Nanobody edits against a STAS/SEC14 domain protein

The target is a STAS/SEC14 domain-containing protein from Paracoccaceae, possibly one domain of a longer chain. The site spans strands, neighboring helices and their connecting loops.

Target sequence: MPASFTILPERGLVYVHYSGFVTIGDTRDAIADYLRHPASRPGQMQLVDLSDVTGFEDDIVELIKLQAGKADLFRPADGIQTLLVYYAPHDEGFAMAKLILRSWQGVTSVMATIQRHEAEALDILGQPERRMHDLLSAAG

Starting nanobody (VHH): EVQLVESGGGLVQPGRSLTLSCAASGFTFDDALSGWYRQAPGKQRELVAAILRDATRYADSVKGRFTISRDNAKNSIYLQMNSLRPEDTALYYCAAFEDDDVKKYWGQGTQVTVSS

In silico complex, binder last:
């Protein structure tokens, strides 16, 4: 799957992994799967791992539409905003992350940032691990 | 050269309030993801509150008691801490994160101790 996720409920966190060539449809399908998952909750932080991305569908209009839908679904009733950190250590994933951040402009329910370094992405999310492998192993 | 300088920590009794301040030089908060983190002795560092433009986020343990804010004219962020509890005792750090250069900045921390 070019887009997959793992929910870490004890941490209030979702690990999202993209790999290969990523389409808007891949993201849409992953969102649908997440919303059906019994552990999904409004306000869960997201760590979006783009380190294995080799290409992506560059359609800002369709991405803006998708993000507007996500913003409505992730908005908690009590005004809590969703924190998203895009881990993009390589140029292709970074280019994808920059497009994604443009698509979030004007969306007040989302706080998004890009990080090129694994430990710093985890620091922003308040996680003690320095490597995502350790984060995922500890959550078991 | 970027510096983040925290102030406002101290020893307070349970139920009291404190305001932490973080002033930046060489960096502007107004478009940057920034926030407050804390680390209690023997515990791991945790996010307390984050702010980006008009968006804010709080840890569940402080929601309803703490408020983050930003004053662009003073290039500062603040943490208003109300109804303080002993478990809020920690070293509190200001942090800021830049997207374009993917740089992050941390202050040296200010100690908050909540004790009878």
């Amino acid at each position: 799957m070019p887009a997959s996720f793992t929910i870490l409920p004890e941490r209030g966190l979702v690990y999202v992994h993209y790999s290969g060539f990523v389409t808007i449809g891949d993201t849409r399908d992953a969102i649908a799967d997440y919303l059906r998952h019994p552990a999904s909750r409004p306000g869960q932080m997201q760590l979006v791992d783009l380190s294995d991305v080799t290409g992506f569908e560059d359609d800002i209009v369709e991405l803006i539409k998708l993000q507007a839908g996500k913003a409505d679904l992730f908005r908690p009733a009590d005004g809590i905003q969703t924190l998203l950190v895009y881990y993009a250590p390589h140029d292709e994933g970074f280019a994808m992350a920059k497009l994604i951040l443009r698509s979030w402009q004007g969306v007040t329910s989302v706080m998004a940032t890009i990080q090129r370094h694994e430990a710093e992405a985890l620091d922003i999310l308040g996680q003690p691990e320095r490597r995502m492998h350790d984060l995922l192993s500890a959550a078991g | 050269e970027v510096q983040l300088v925290e102030s406002g920590g101290g020893l307070v009794q349970p139920g009291r309030s404190l305001t932490l301040s973080c002033a930046a030089s060489g960096f502007t908060f107004d478009d940057a993801l920034s926030g407050w983190y804390r680390q209690a002795p023997g515990k791991q560092r945790e996010l307390v509150a984050a702010i980006l433009r008009d968006a804010t986020r709080y840890a569940d343990s402080v929601k309803g008691r703490f408020t983050i804010s930003r004053d662009n004219a003073k290039n500062s962020i603040y943490l208003q801490m109300n109804s303080l509890r002993p478990e809020d005792t920690a070293l509190y750090y200001c942090a800021a994160f830049e997207d374009d250069d993917v740089k992050k900045y941390w202050g040296q921390g200010t100690q908050v101790t909540v004790s009878s």

All structures and effects on binding here are computed predictions, and none is measured in a laboratory. Numbering runs sequentially along each chain, without an antibody scheme.

In the starting model, the binder's Leu33, Ala50 and Leu52 gather around target Met111, while its Tyr37 and Phe97 rest on target Ile124. Binder Arg45 forms a salt bridge with target Asp123, and CDR3 runs beside target residues 113 to 116. This is the first working design. Each mutant is built from and compared with the working design of the moment.

Ala50→Phe/Arg57→Asn, both in CDR2, underperforms in silico. Ala50 had touched target Met111, and Arg57 had hydrogen-bonded to the backbone of target Gly43 and Gln81. The mutant cannot be placed reliably, so crowding by the ring and lost reach at 57 both remain possible causes.

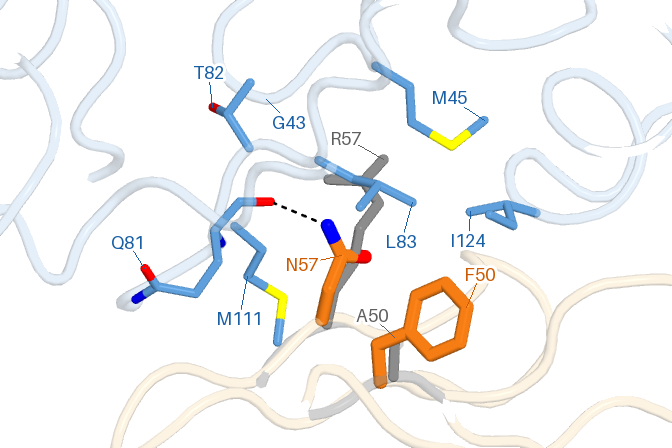
Ala50→Phe/Arg57→Asn, with old side chains in gray, new ones in orange and target residues, including Gly43, Gln81 and Met111, in blue. Only one of the repeated predictions is pictured each time, with dashes for its possible hydrogen bonds; only those that persist from model to model count as bonds in the text.

With Asp100→Pro in CDR3, predicted affinity rises. The aspartate only grazed target Lys98, whereas proline lies against target Phe94 and Ile114 and makes a backbone-to-backbone hydrogen bond with target Arg116. Binder Arg57 gains contact with target Met45, although binder Asp99 loses its hydrogen bonds and Val102 leaves target Phe94. Proline probably suits this nonpolar patch and steadies the loop. The edit is carried forward.

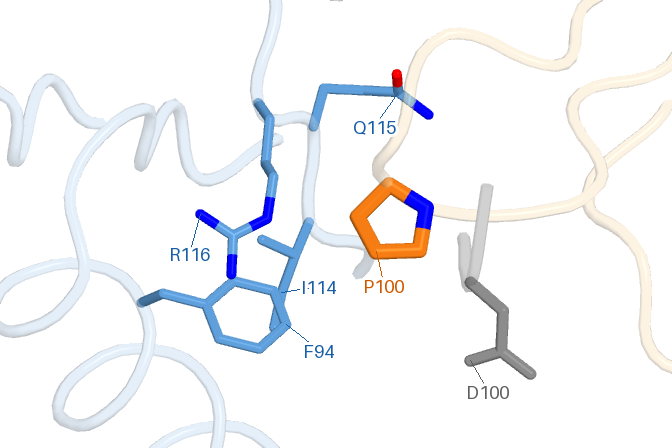
Asp100→Pro beside target Phe94, Ile114 and Arg116, with the old binder laid onto the new pose.

Leu52→Asn in CDR2 is strongly disfavored by the calculation. Leucine had rested on target Met111, and the mutant has no dependable docking. A polar amide is plausibly a poor partner for methionine's greasy side chain.

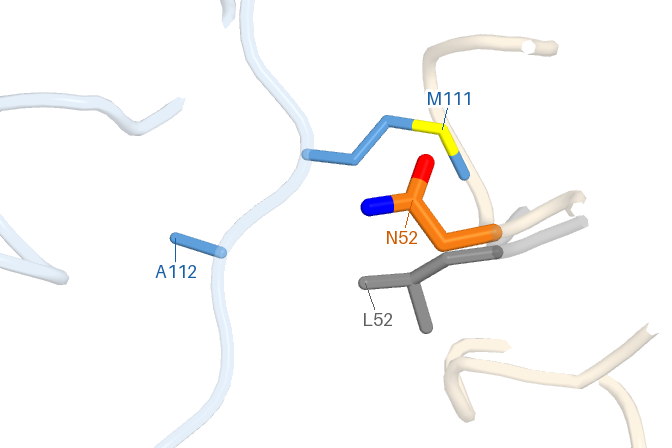
Leu52→Asn near target Met111 and Ala112.

For Leu33→Ile in CDR1, predicted affinity falls sharply. Leucine had contacted target Thr113, and the new arrangement is too uncertain to read. Isoleucine is the same size and similarly nonpolar but branches nearer the backbone, which suggests that shape matters here.

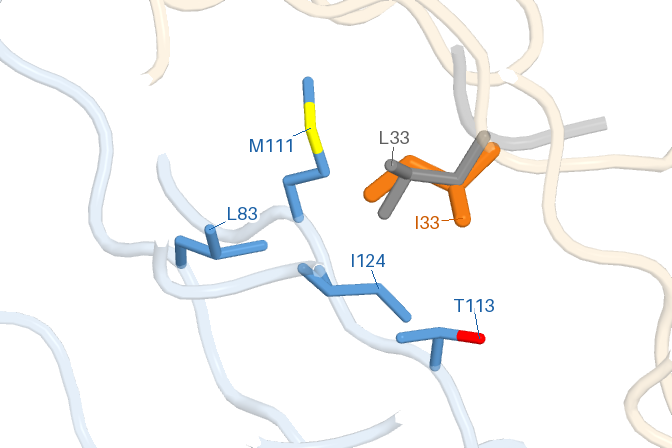
Leu33→Ile among target Leu83, Met111, Thr113 and Ile124.

Arg57→Ser underperforms in silico. Serine keeps a hydrogen bond to the backbone of target Gln81, and binder Thr56 gains a backbone bond to that residue, but arginine's contacts with target Gly43 and Met45 disappear. The small side chain seems to cover too little of this surface.

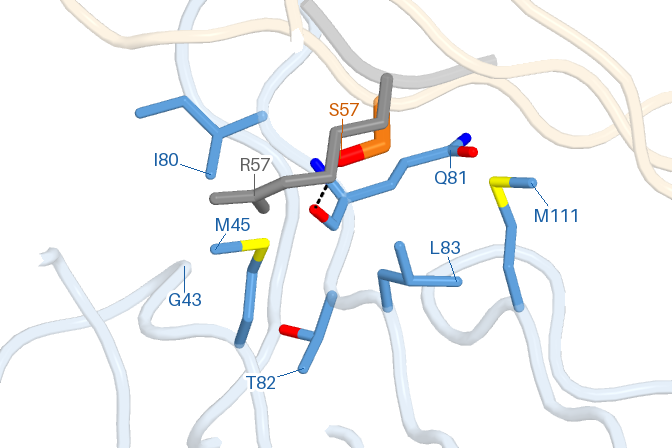
Arg57→Ser with target Gly43, Met45 and Gln81.

Pro100→Leu makes predicted affinity fall steeply. No trustworthy pose shows what becomes of proline's contacts with target Phe94, Ile114 and Arg116. Since leucine is also nonpolar, proline's compact ring or its restraint on the backbone is likely part of its advantage.

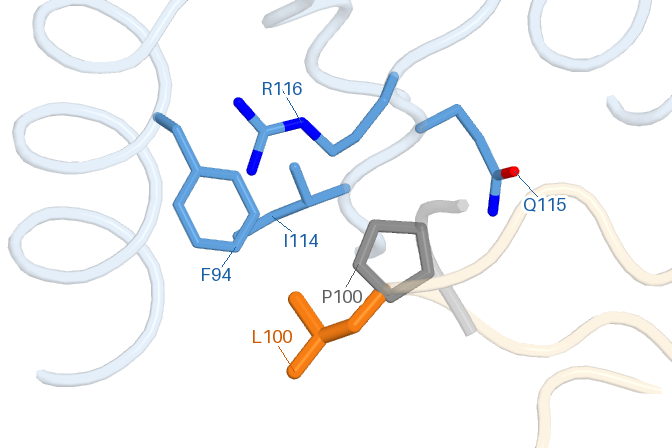
Pro100→Leu next to target Phe94, Ile114 and Arg116.

Ala50→Phe/Leu52→Tyr is heavily disfavored by the calculation. In the working design, Leu52 leans on target Met111 and Ala50 just brushes it. The mutant's placement is unresolved. Aromatic rings may be too bulky here, though neither edit can be blamed individually.

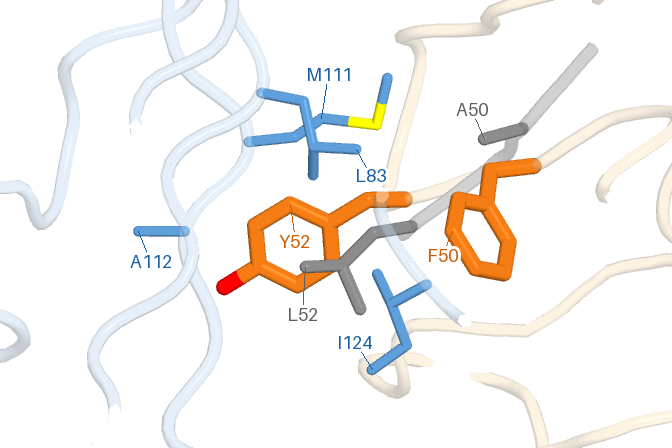
Ala50→Phe/Leu52→Tyr around target Leu83, Met111, Ala112 and Ile124.

Leu52→Asn/Phe97→Tyr underperforms by a wide margin in silico. Leu52 had covered target Met111, and Phe97 in CDR3 had lain on the target helix at Asp123 and Ile124. The model settles on no reliable complex. Asn52 was already very costly alone, so this says little about the added hydroxyl at 97.

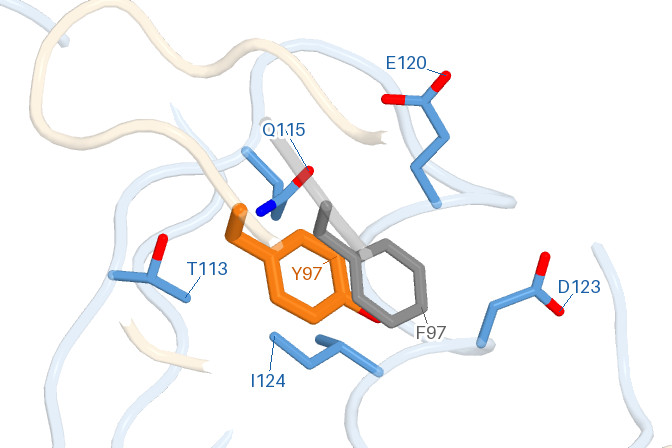
Phe97→Tyr near target Glu120, Asp123 and Ile124.

With Arg57→Tyr/Lys104→Ser, predicted affinity rises sharply. Tyr57 trades arginine's hydrogen bonds for packing against target Met45 and Leu83, nonpolar strand residues that suit a ring. Nearby, binder Thr56 gains hydrogen bonds to target Gln81, and binder Ala50 settles against target Met111. In CDR3, Lys104 had formed salt bridges with target Glu120 and Asp123 but sat near the like charge of target Arg130. Serine avoids that repulsion and bonds to Glu120 through the backbone. Either edit could drive the gain, and both enter the working design.

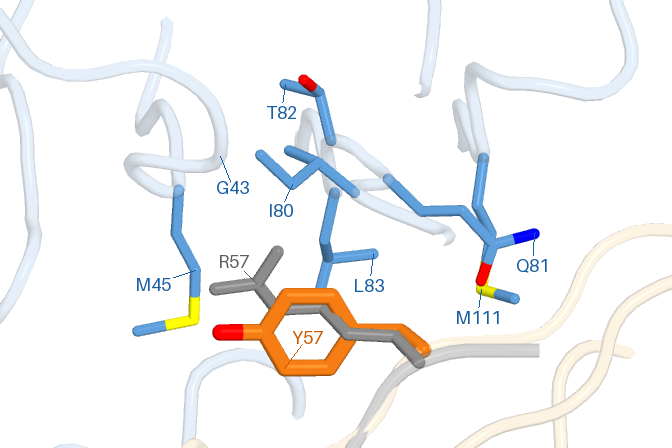
Arg57→Tyr with target Gly43, Met45, Gln81 and Leu83.

Leu33→Phe/Val102→Trp is strongly disfavored by the calculation. Phe33 keeps leucine's partners and adds target Leu83. Trp102 reaches target Phe94, Gln115, Arg116 and His117, where valine had no lasting contact. However, binder Pro100 loses its packing on target Phe94 and Ile114, and binder Thr56 loses a hydrogen bond to target Gln81. The added bulk may displace contacts worth more than those it creates.

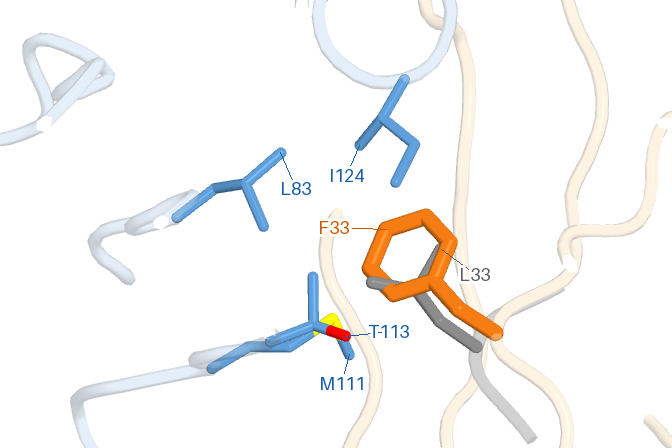
Leu33→Phe among target Leu83, Met111, Thr113 and Ile124.

For Tyr57→His/Asp101→Leu, predicted affinity falls a long way. Histidine still meets target Met45 and Leu83 and adds a bond to the target's Gln81 backbone. Leu101 finds no stable partner, giving up aspartate's salt bridge with target Arg116. Binder Pro100 also loses its backbone bond to Arg116 and Ala50 slips off target Met111, though binder Asp99 regains target Thr113. Loosening around Arg116 is a plausible cause, but histidine may contribute.

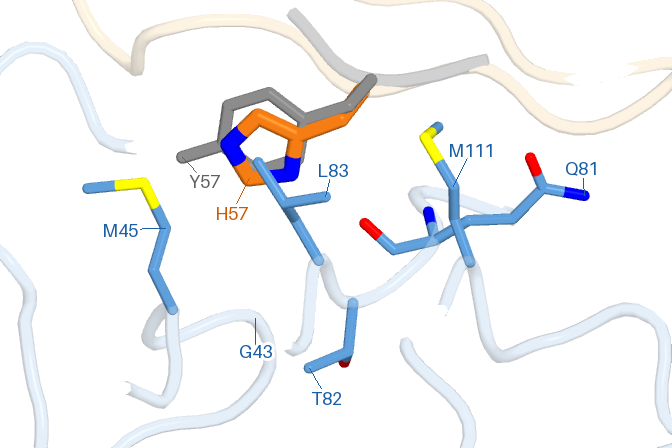
Tyr57→His beside target Met45, Gln81 and Leu83.

Leu52→Ile/Tyr57→Arg greatly underperforms in silico. Isoleucine still touches target Met111, while arginine returns to the backbone of target Gly43 and Gln81 in place of the ring's nonpolar packing. Binder Ala50 and Thr56 lose their respective holds on target Met111 and Gln81. This fits a preference for tyrosine at 57, although the altered branching at 52 could also matter.

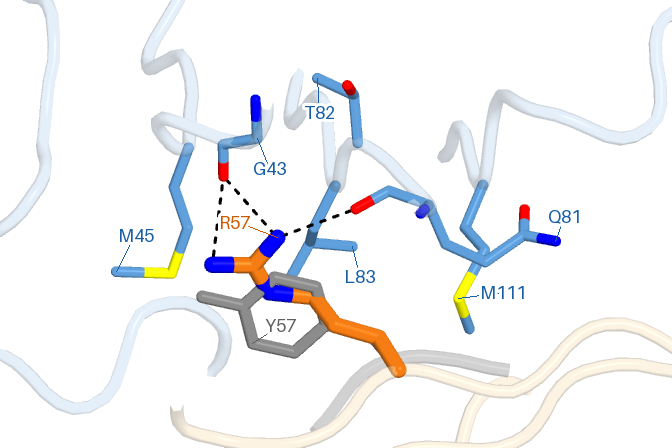
Tyr57→Arg with target Gly43, Met45, Gln81 and Leu83.

Asp99→Asn/Val102→Gly is favored by the calculation. Asp99 had only skimmed target Gln115, whereas asparagine hydrogen-bonds to target Thr113. Glycine makes glancing contact where valine had no steady partner. Binder Glu98, Asp101 and Ser104 gain hydrogen bonds to target Gln115, His117 and Asp123, respectively, while the salt bridge to target Arg116 is lost. With less charge and bulk, CDR3 may seat more comfortably. The edits are carried forward together, their separate effects unknown.

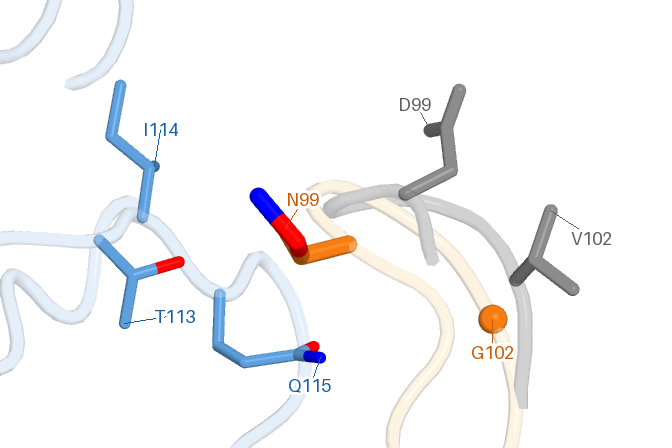
Asp99→Asn/Val102→Gly along target Thr113, Ile114 and Gln115.

Thr56→Lys in CDR2 leaves predicted affinity about level. The backbone hydrogen bond to target Gln81 survives, threonine's side-chain bond goes, and binder Lys63 gains contact with target Ile80. The hydroxyl appears dispensable, or its loss is offset. The working design keeps Thr56.

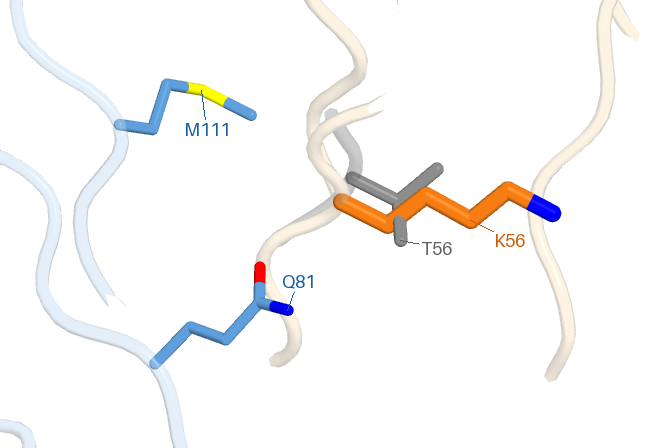
Thr56→Lys near target Gln81 and Met111.

With Pro100→Asp/Gly102→Val, predicted affinity falls sharply. Valine now lies against target Ile114, Gln115 and Arg116, but aspartate keeps none of proline's packing or backbone bonding. Binder Thr56 and Tyr57 lose contacts with target Gln81, and binder Glu98 loses its backbone bond to target Gln115. The single edits at 100 suggest that removing proline explains much of the drop.

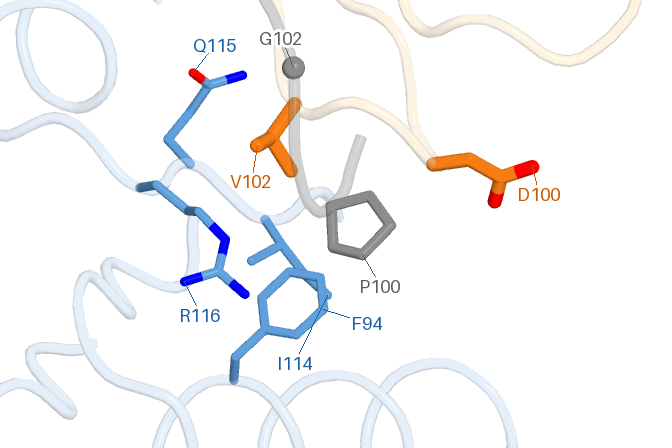
Pro100→Asp/Gly102→Val beside target Phe94, Ile114, Gln115 and Arg116, with the old binder laid onto the new pose.

The best design overall carries Arg57→Tyr/Asp99→Asn/Asp100→Pro/Val102→Gly/Lys104→Ser. It far outperforms the start in silico, and its interface is modelled with confidence.

Final sequence: EVQLVESGGGLVQPGRSLTLSCAASGFTFDDALSGWYRQAPGKQRELVAAILRDATYYADSVKGRFTISRDNAKNSIYLQMNSLRPEDTALYYCAAFENPDGKSYWGQGTQVTVSS

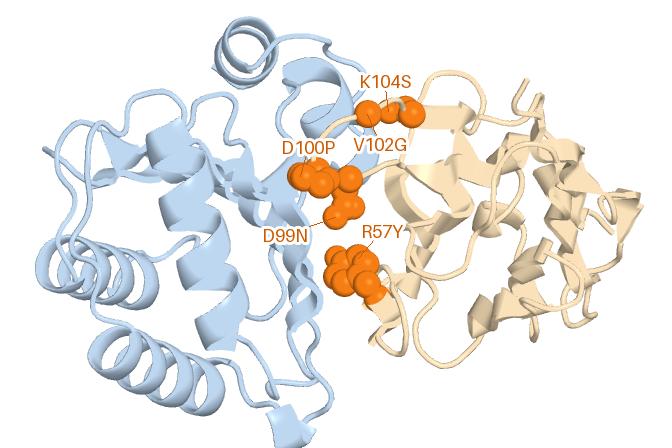
The whole final complex, with the target pale blue, the binder pale orange and side chains that differ from the start as orange spheres.

Against this target, the predictions favor closely fitted nonpolar contacts bordered by hydrogen bonds. On the target's strands, that means binder Leu33 at target Thr113, a small Ala50 and Leu52 at target Met111, and Tyr57 across target Met45 and Leu83. At the target's Asp123 and Ile124, binder Tyr37, Phe97 and Trp106 supply aromatic packing and Arg45 a salt bridge, though none is varied alone.

In CDR3, the clearest predicted preference is for Pro100, set against target Phe94 and Ile114 with its backbone bonded to target Arg116. Around it, the favored binder has small or polar residues: Asn99, Asp101, Gly102 and Ser104, all supported only by paired edits.

The calculations argue against isoleucine at binder position 33, asparagine at 52, serine at 57, and leucine or aspartate at 100. Pairs of edits that bring aromatic bulk to 33, 50, 52 or 102 are also disfavored, even where the new rings touch more of the target.